Designing a minibinder for a plant histone-fold protein

A small helical protein with many oily side chains and many charged ones poses a chemical problem: a partner must cover nonpolar surface closely without burying a charge that has nothing to pair with. Our target is such a protein, a CBF/NF-Y/archaeal histone domain-containing transcription factor from flowering plants. Nothing here is measured: all structures and binding effects are computational predictions.

The target sequence: MEPMDIVGKSKEDVSLPKSTMFKIIKEMLPPDVRVARDTQDLLVECCVEFINLVSSESNEVCNREDKKTIAPEHVLKALEVLGFGEYIEEVYAAYEHHKLETLR

The starting binder, 67 residues long: DDYDFDSEEQVKIIFKAFRKFHKVLIINFIYVADDNEDKGNFTEEEFKKFVLSESKFKEALKKLVKR

The two are predicted to dock like this:
Amino acid sequence: MEPMDIVGKSKEDVSLPKSTMFKIIKEMLPPDVRVARDTQDLLVECCVEFINLVSSESNEVCNREDKKTIAPEHVLKALEVLGFGEYIEEVYAAYEHHKLETLR
Amino acid sequence: DDYDFDSEEQVKIIFKAFRKFHKVLIINFIYVADDNEDKGNFTEEEFKKFVLSESKFKEALKKLVKR
Repeated sequence: MEPMDIVGKSKEDVSLPKSTMFKIIKEMLPPDVRVARDTQDLLVECCVEFINLVSSESNEVCNREDKKTIAPEHVLKALEVLGFGEYIEEVYAAYEHHKLETLR
Repeated sequence: DDYDFDSEEQVKIIFKAFRKFHKVLIINFIYVADDNEDKGNFTEEEFKKFVLSESKFKEALKKLVKR
């Protein structure tokens, strides 16, 4: 049995699909809009940071409340802490609509 | 002229798309958290990976764009 000496050494999420994120952003743009390469890189980097920031803060809120499972209220609280409170009302409305869709 | 280099107009269009992208991400975070609450504990890394799933992201985006 060979020792595994590199397990968990990656300090970055290799699962963060940079090109996929920009592809999705591009789908939201008019088809004739061109985005400079530097702007593309900046947008992707911001998205990566946003995902990491919200995930980490949601986990922190969950831990502070002595919960084992990240729940929607933890995500909403994290958004408020991070200064994304302006999205909360719209997100909450979408979440309520989603719950209705998932009813059998 | 196929392009007005006035970056102000282009920036507004890009920023609008970027804001929509953030809303979709946030909604997807909520969906993942809701599923996590019902089915068990995702680690922080699993939570991030699910949010980044291309198929789930595109599905959420369709719902947001289609009215």

This design has no reliably predicted placement on the target. A script chooses mutations in the binder, and each variant is compared with the running best.

We begin with p.Glu37Leu/p.Leu61Phe, which leaves predicted binding about the same. Leu37, in a loop, touches target Ala71, and Phe61, in helix 3, lies against target Glu27 and Met28. These contacts bring no evident gain, so we keep the starting design.

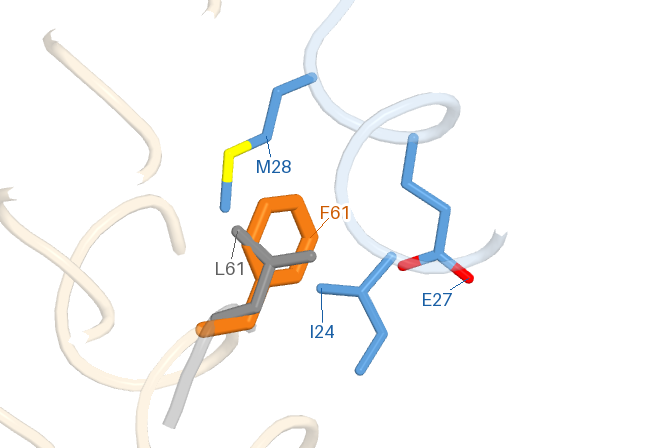
The p.Leu61Phe site with target Ile24, Glu27 and Met28, showing the old side chain in gray, the new one in orange and target residues in blue. Each close-up shows one of several predicted models, with close polar atoms joined by dashes; the text counts only contacts that most of the models share.

With p.Val24Ala/p.Glu37Asp, the predicted effect is neutral. Ala24, in helix 1, finds no lasting partner, while Asp37 rests on target Ala71. An acid thus takes the same neighbor that leucine does, and neither mutation is kept.

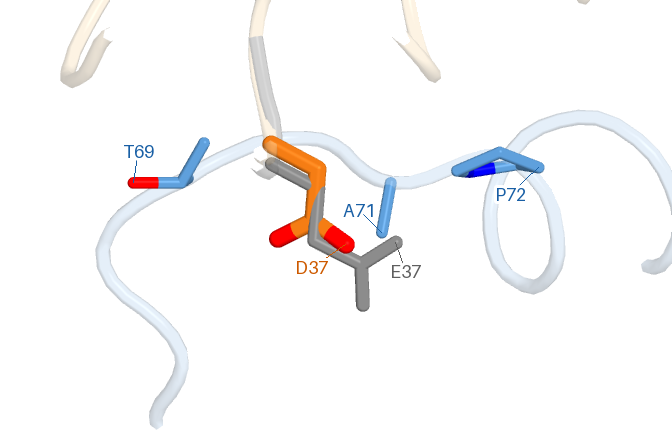
The p.Glu37Asp site with target Thr69, Ala71 and Pro72.

The single mutation p.Glu54Asp makes no real difference in silico. It shortens a helix 3 side chain while preserving its charge, and the binder's placement remains uncertain.

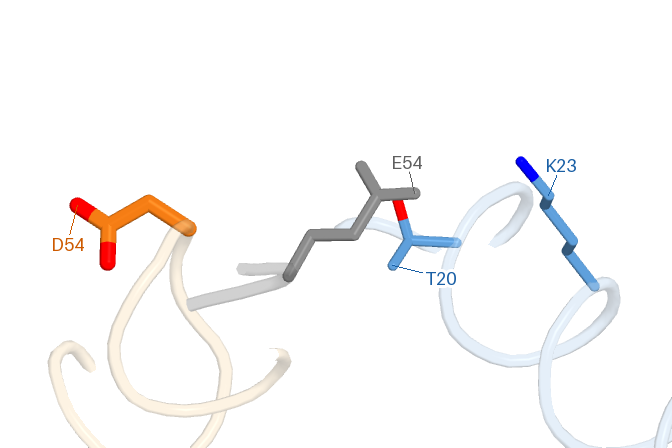
The p.Glu54Asp site with target Thr20 and Lys23.

Next, p.Glu37Phe/p.Lys58Arg is predicted to bind about as well as the start. Phe37 covers target Ala71 and Pro72. Arg58, in helix 3, touches target Ile24 and forms a salt bridge with Glu27, but also approaches the target's positive Lys23. Attraction and repulsion may offset each other, and the start remains the running best.

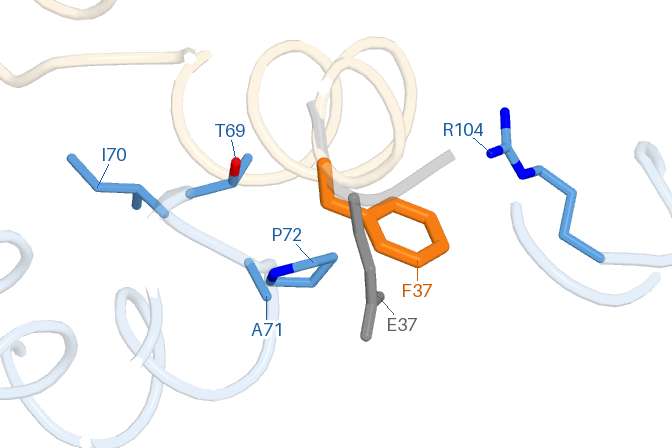
The p.Glu37Phe site with target Thr69, Ile70, Ala71, Pro72 and Arg104.

The combination p.Arg19Val/p.Glu37Val/p.Asn41Lys/p.Lys48Tyr underperforms in silico. It removes charges from helix 1, the following loop and helix 2, and adds one to the loop. Neither design docks convincingly, so contacts cannot explain the loss.

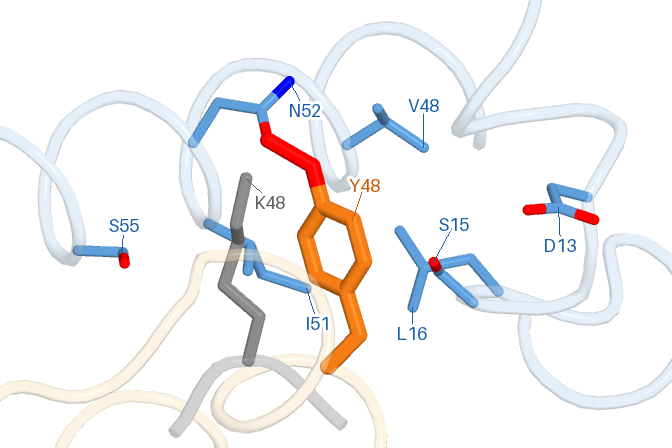
The p.Lys48Tyr site with target Leu16, Val48, Ile51, Asn52 and Ser55.

With p.Asp6Tyr/p.Ile30Leu, the modelled interaction gets stronger, and the binder acquires a defined placement. Tyr6, in the opening loop, lies against target Val35 and Thr39 and hydrogen-bonds to Thr39 and the Ala36 backbone. Leu30, in helix 1, nestles among target Pro72, Val75, Leu76 and Tyr95. Tyrosine offers both a ring and a polar tip, while leucine generally suits a helix better than isoleucine. Either could matter, and both pass into the new running best.

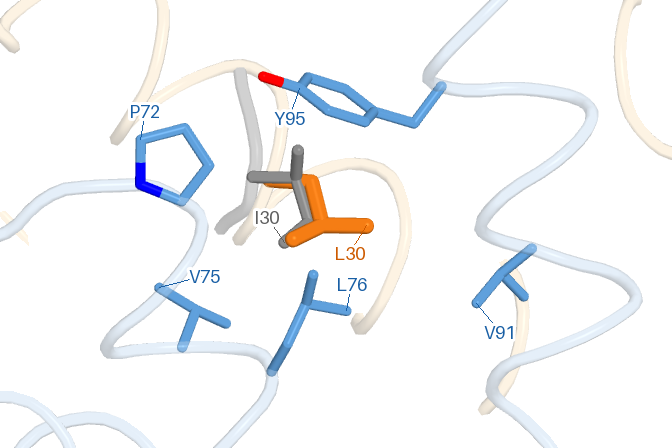
The p.Ile30Leu site with target Pro72, Val75, Leu76, Val91 and Tyr95.

Now p.Phe21Gln/p.Ile26Leu is predicted to impair binding severely. Both sit in helix 1, where Phe21 contacts target Ile24, Ile25, Met28 and Cys47, and Ile26 contacts target Phe50, Leu79, Tyr87 and Val91. After the change, the placement becomes unreliable. A polar amide in such oily surroundings is a plausible cause, although the altered branching at 26 may contribute.

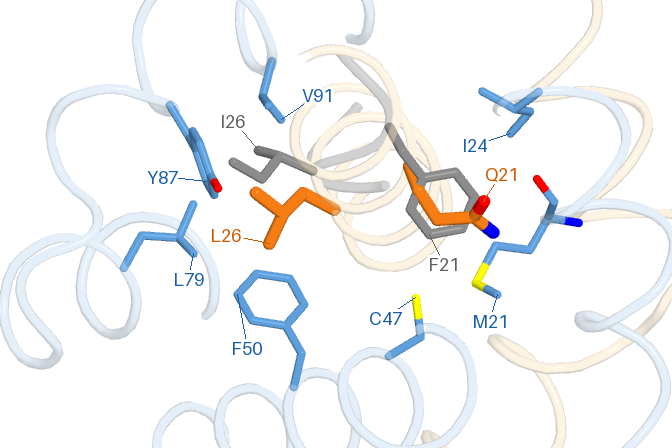
The p.Phe21Gln and p.Ile26Leu sites with target Met21, Ile24, Cys47, Phe50, Leu79, Tyr87 and Val91.

For p.Phe5Leu/p.Glu54Asn, the predicted effect is negative. Phe5, in the opening loop, has no consistent target contact, but Glu54 forms a salt bridge with target Lys23, which neutral asparagine cannot reproduce. That may be why the variant has no settled position, though an indirect role for Phe5 remains possible.

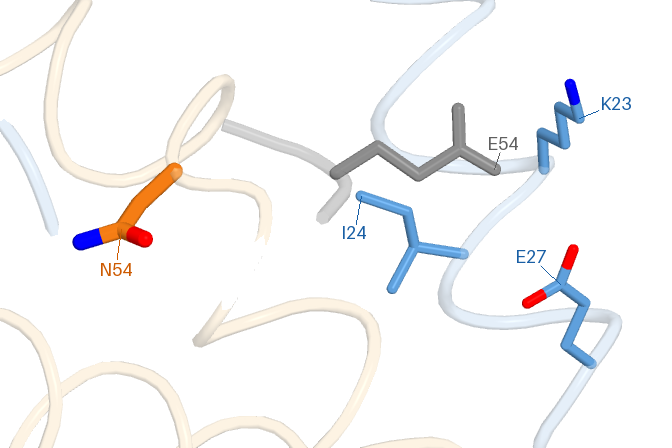
The p.Glu54Asn site, laid onto the earlier design's pose, with target Lys23, Ile24 and Glu27.

The pair p.Lys23Asn/p.Lys49Arg is predicted to bind worse. The binder's Lys23, in helix 1, runs along target Tyr87 and Val91 and pairs with Glu90, while Lys49, in helix 2, touches target Ser15. The variant cannot be placed with confidence. Arginine preserves the charge at 49, so suspicion falls more on asparagine, which lacks both lysine's reach and its charge.

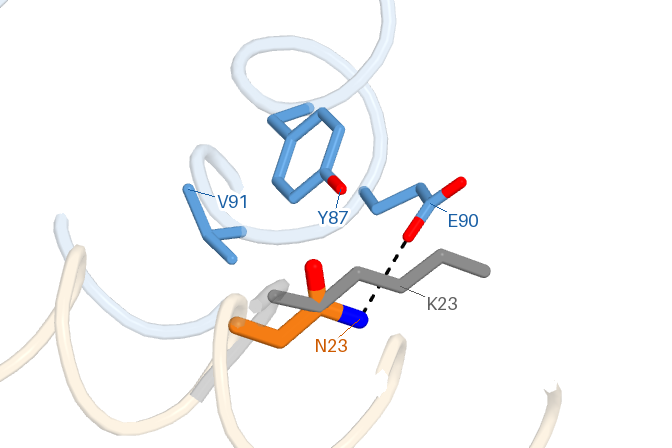
The p.Lys23Asn site with target Tyr87, Glu90 and Val91.

With p.Ala33Phe/p.Leu52Ser, the modelled interaction gets weaker. In the running best, Ala33 of helix 1 sits against target Ala71 and Pro72, and Leu52 of helix 2 meets target Met21 and Ile51. The variant loses that defined arrangement. A ring may crowd the space a methyl group fills, or serine may be too polar for its neighbors.

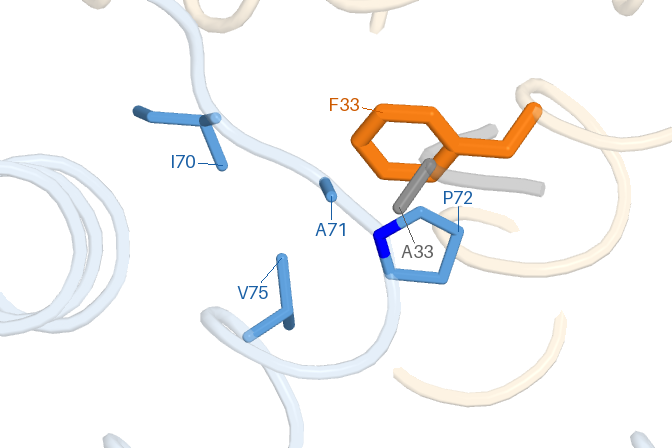
The p.Ala33Phe site with target Ile70, Ala71, Pro72 and Val75.

On its own, p.Phe47Ala is predicted to impair binding. This helix 2 ring rests on target Ser55 and Ile70, and without it the docking becomes uncertain. Here the loss belongs to one mutation, and suggests that the ring's bulk supports the interface, the binder's own fold, or both.

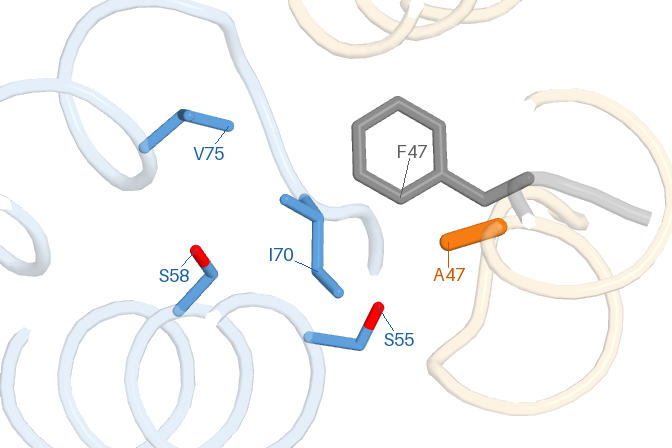
The p.Phe47Ala site with target Ser55, Ser58, Ile70 and Val75.

Moving to p.Ile14Phe/p.Glu37Val, predicted binding is essentially unchanged. Phe14, in helix 1, keeps isoleucine's contacts with target Val33 and Val35 and adds Leu29. Val37 still touches target Ala71 and removes a negative charge near Glu73. However, binder Tyr6 lets go of target Thr39, and binder Phe29 leaves target Phe50. Gains and losses may cancel, and neither mutation is retained.

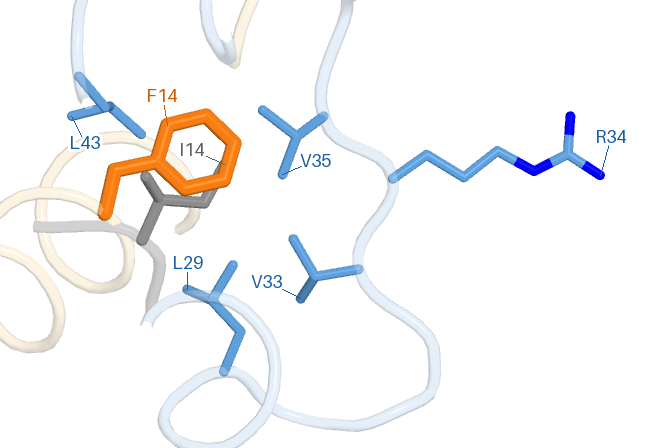
The p.Ile14Phe site with target Leu29, Val33, Arg34, Val35 and Leu43.

The lone mutation p.Gly40Glu is predicted to improve binding. Gly40, in the loop after helix 1, only grazes target Lys68 and Thr69, whereas Glu40 makes a backbone hydrogen bond to Thr69. Nearby, binder Phe42 gains backbone-to-backbone bonds with target Lys68 and Ile70, and binder Glu44 trades a bond to target Ser56 for one to Asn59. No new salt bridge appears, so the benefit may come from a loop conformation that glutamate favors. This variant becomes the running best.

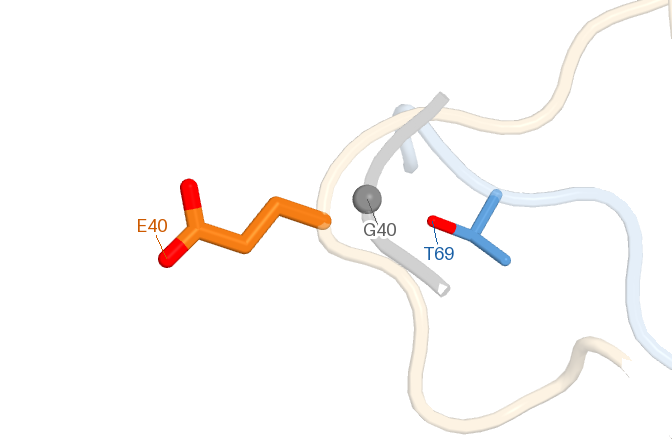
The p.Gly40Glu site with target Thr69.

Against it, p.Ile26Met/p.Glu40Tyr underperforms in silico. Met26 keeps target Phe50, Leu79 and Tyr87 as neighbors and adds Phe84 and Val91. Tyr40 merely brushes target Thr69, without the hydrogen bond, and binder Ile26's neighbors shift too, with Leu25 leaving target Cys47. Methionine's flexibility or the altered loop could be responsible, and wider contact at 26 does not save the variant.

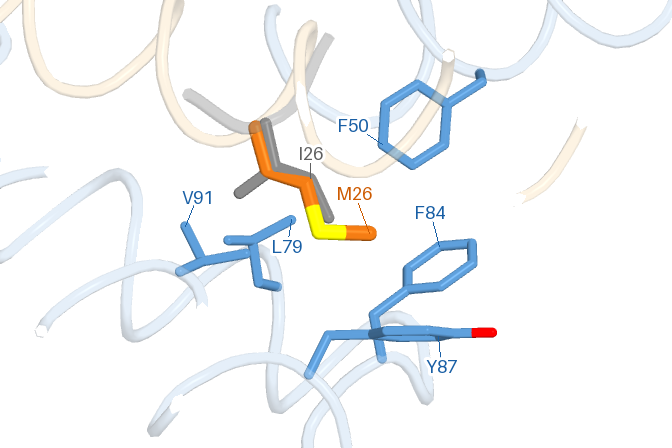
The p.Ile26Met site with target Phe50, Leu79, Phe84, Tyr87 and Val91.

For p.Phe21Leu/p.Leu52Ala, the predicted effect is positive. Leu21 retains target Ile25, Met28 and Cys47 but gives up Met21 and Ile24. Ala52 only skims the target around Leu16, where leucine made firmer contact. Binder Phe29 gains target Ser55 and Val75, while the backbone bonds from binder Glu40 to target Thr69 and from binder Phe42 to target Lys68 disappear. The contacts give no clear explanation, though smaller nonpolar side chains may let the helices settle better. Both mutations are carried forward.

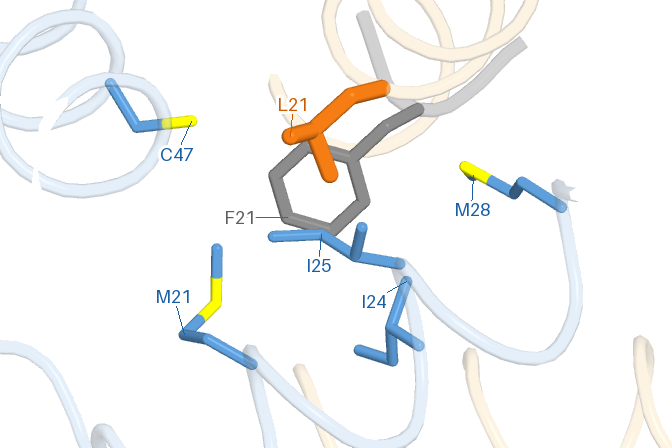
The p.Phe21Leu site with target Met21, Ile24, Ile25, Met28 and Cys47.

The set p.His22Met/p.Leu25Ile/p.Val65Arg/p.Arg67Gln outperforms the running best in silico. In helix 1, Met22 keeps histidine's neighbors, target Phe50 and Tyr87, and Ile25 keeps leucine's, target Cys47, Phe50 and Ile51. Arg65, in helix 3, adds a salt bridge where valine simply touched target Glu27. Position 67, at the tail, stays unengaged. A less polar residue against the aromatic rings and a new charge pair are both plausible contributors, and all four mutations are adopted.

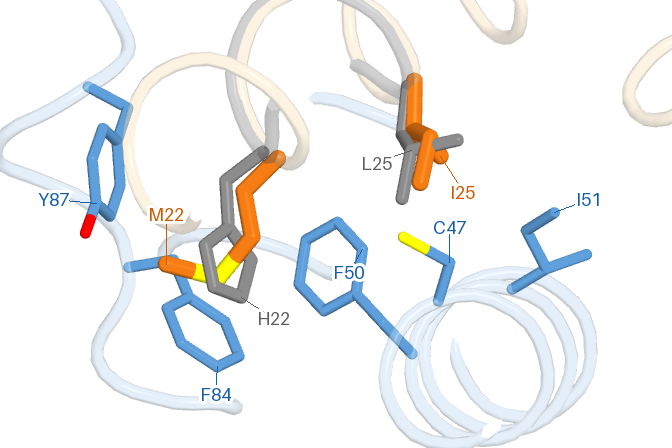
The p.Leu25Ile and p.His22Met sites with target Cys47, Phe50, Ile51, Phe84 and Tyr87.

With p.Leu30Trp/p.Glu54Tyr, the modelled interaction gets much weaker. Leu30 fits among target Pro72, Val75, Leu76 and Tyr95, and Glu54 now rests against target Pro17. With aromatic rings at both positions, no dependable placement remains. Tryptophan may overfill the space around leucine, but we cannot separate its effect from tyrosine's.

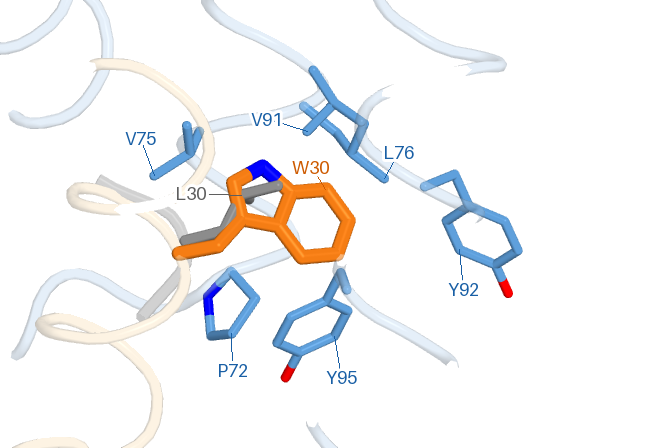
The p.Leu30Trp site with target Pro72, Val75, Leu76, Val91, Tyr92 and Tyr95.

The variant p.Val24Gly/p.Tyr31Ile is predicted to bind far worse. Val24 has only a glancing contact with target Met28, and glycine loses it. Tyr31, also in helix 1, lies against target Tyr95 and His98, whereas isoleucine keeps only His98. Binder Arg19 loses its salt bridge to target Glu86, although binder Lys63 gains one to target Glu101. Lost aromatic contact and glycine's tendency to loosen a helix could both contribute.

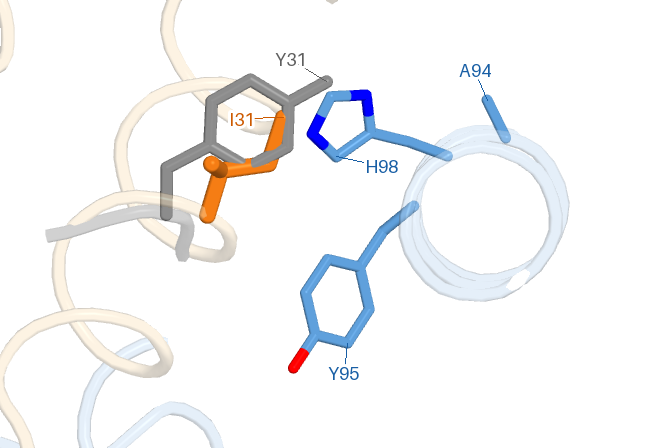
The p.Tyr31Ile site with target Ala94, Tyr95 and His98.

The best design overall therefore carries p.Asp6Tyr/p.Phe21Leu/p.His22Met/p.Leu25Ile/p.Ile30Leu/p.Gly40Glu/p.Leu52Ala/p.Val65Arg/p.Arg67Gln. It is predicted to bind far better than the start, with a confidently modelled interface.

Its sequence: DDYDFYSEEQVKIIFKAFRKLMKVIIINFLYVADDNEDKENFTEEEFKKFVASESKFKEALKKLRKQ

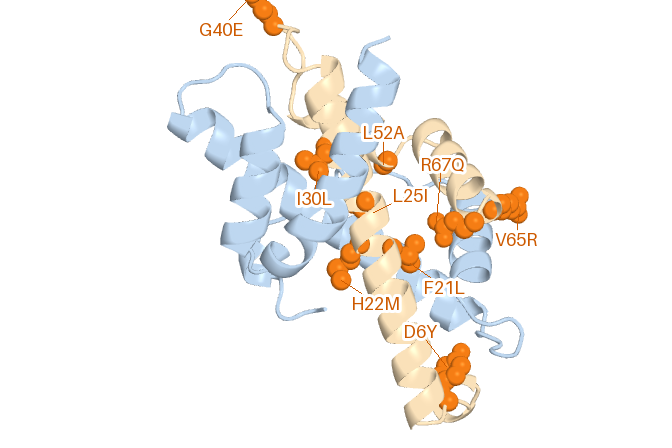
The final complex, with the target in pale blue, the binder in pale orange and side chains that differ from the start as orange spheres.

So what does this target want? The predictions favor a nonpolar helix 1 at the center of the interface, with Leu21, Met22, Ile25, Ile26 and Leu30 covering the target from Met28 and Cys47 through Phe50 to Leu76 and Tyr95. They favor aromatic residues around this core: binder Tyr6 bonding to target Thr39, binder Tyr31 against target Tyr95 and His98, and binder Phe47 on target Ile70. Long positive side chains at binder positions 19, 23 and 65 pair with target Glu86, Glu90 and Glu27, respectively. Glutamate is preferred to glycine at binder position 40, and alanine suffices at 52, while position 37 shows no clear preference.

The predictions argue against trimming binder Phe47 to alanine. More tentatively, since these changes come with others, they disfavor a polar residue at 21, a short neutral one at 23, glycine at 24, large rings at 30 or 33, and removing the ring at 31 or the acid at 54. Overall, they favor side chains matched to the available space, since extra contacts alone do not ensure better predicted binding.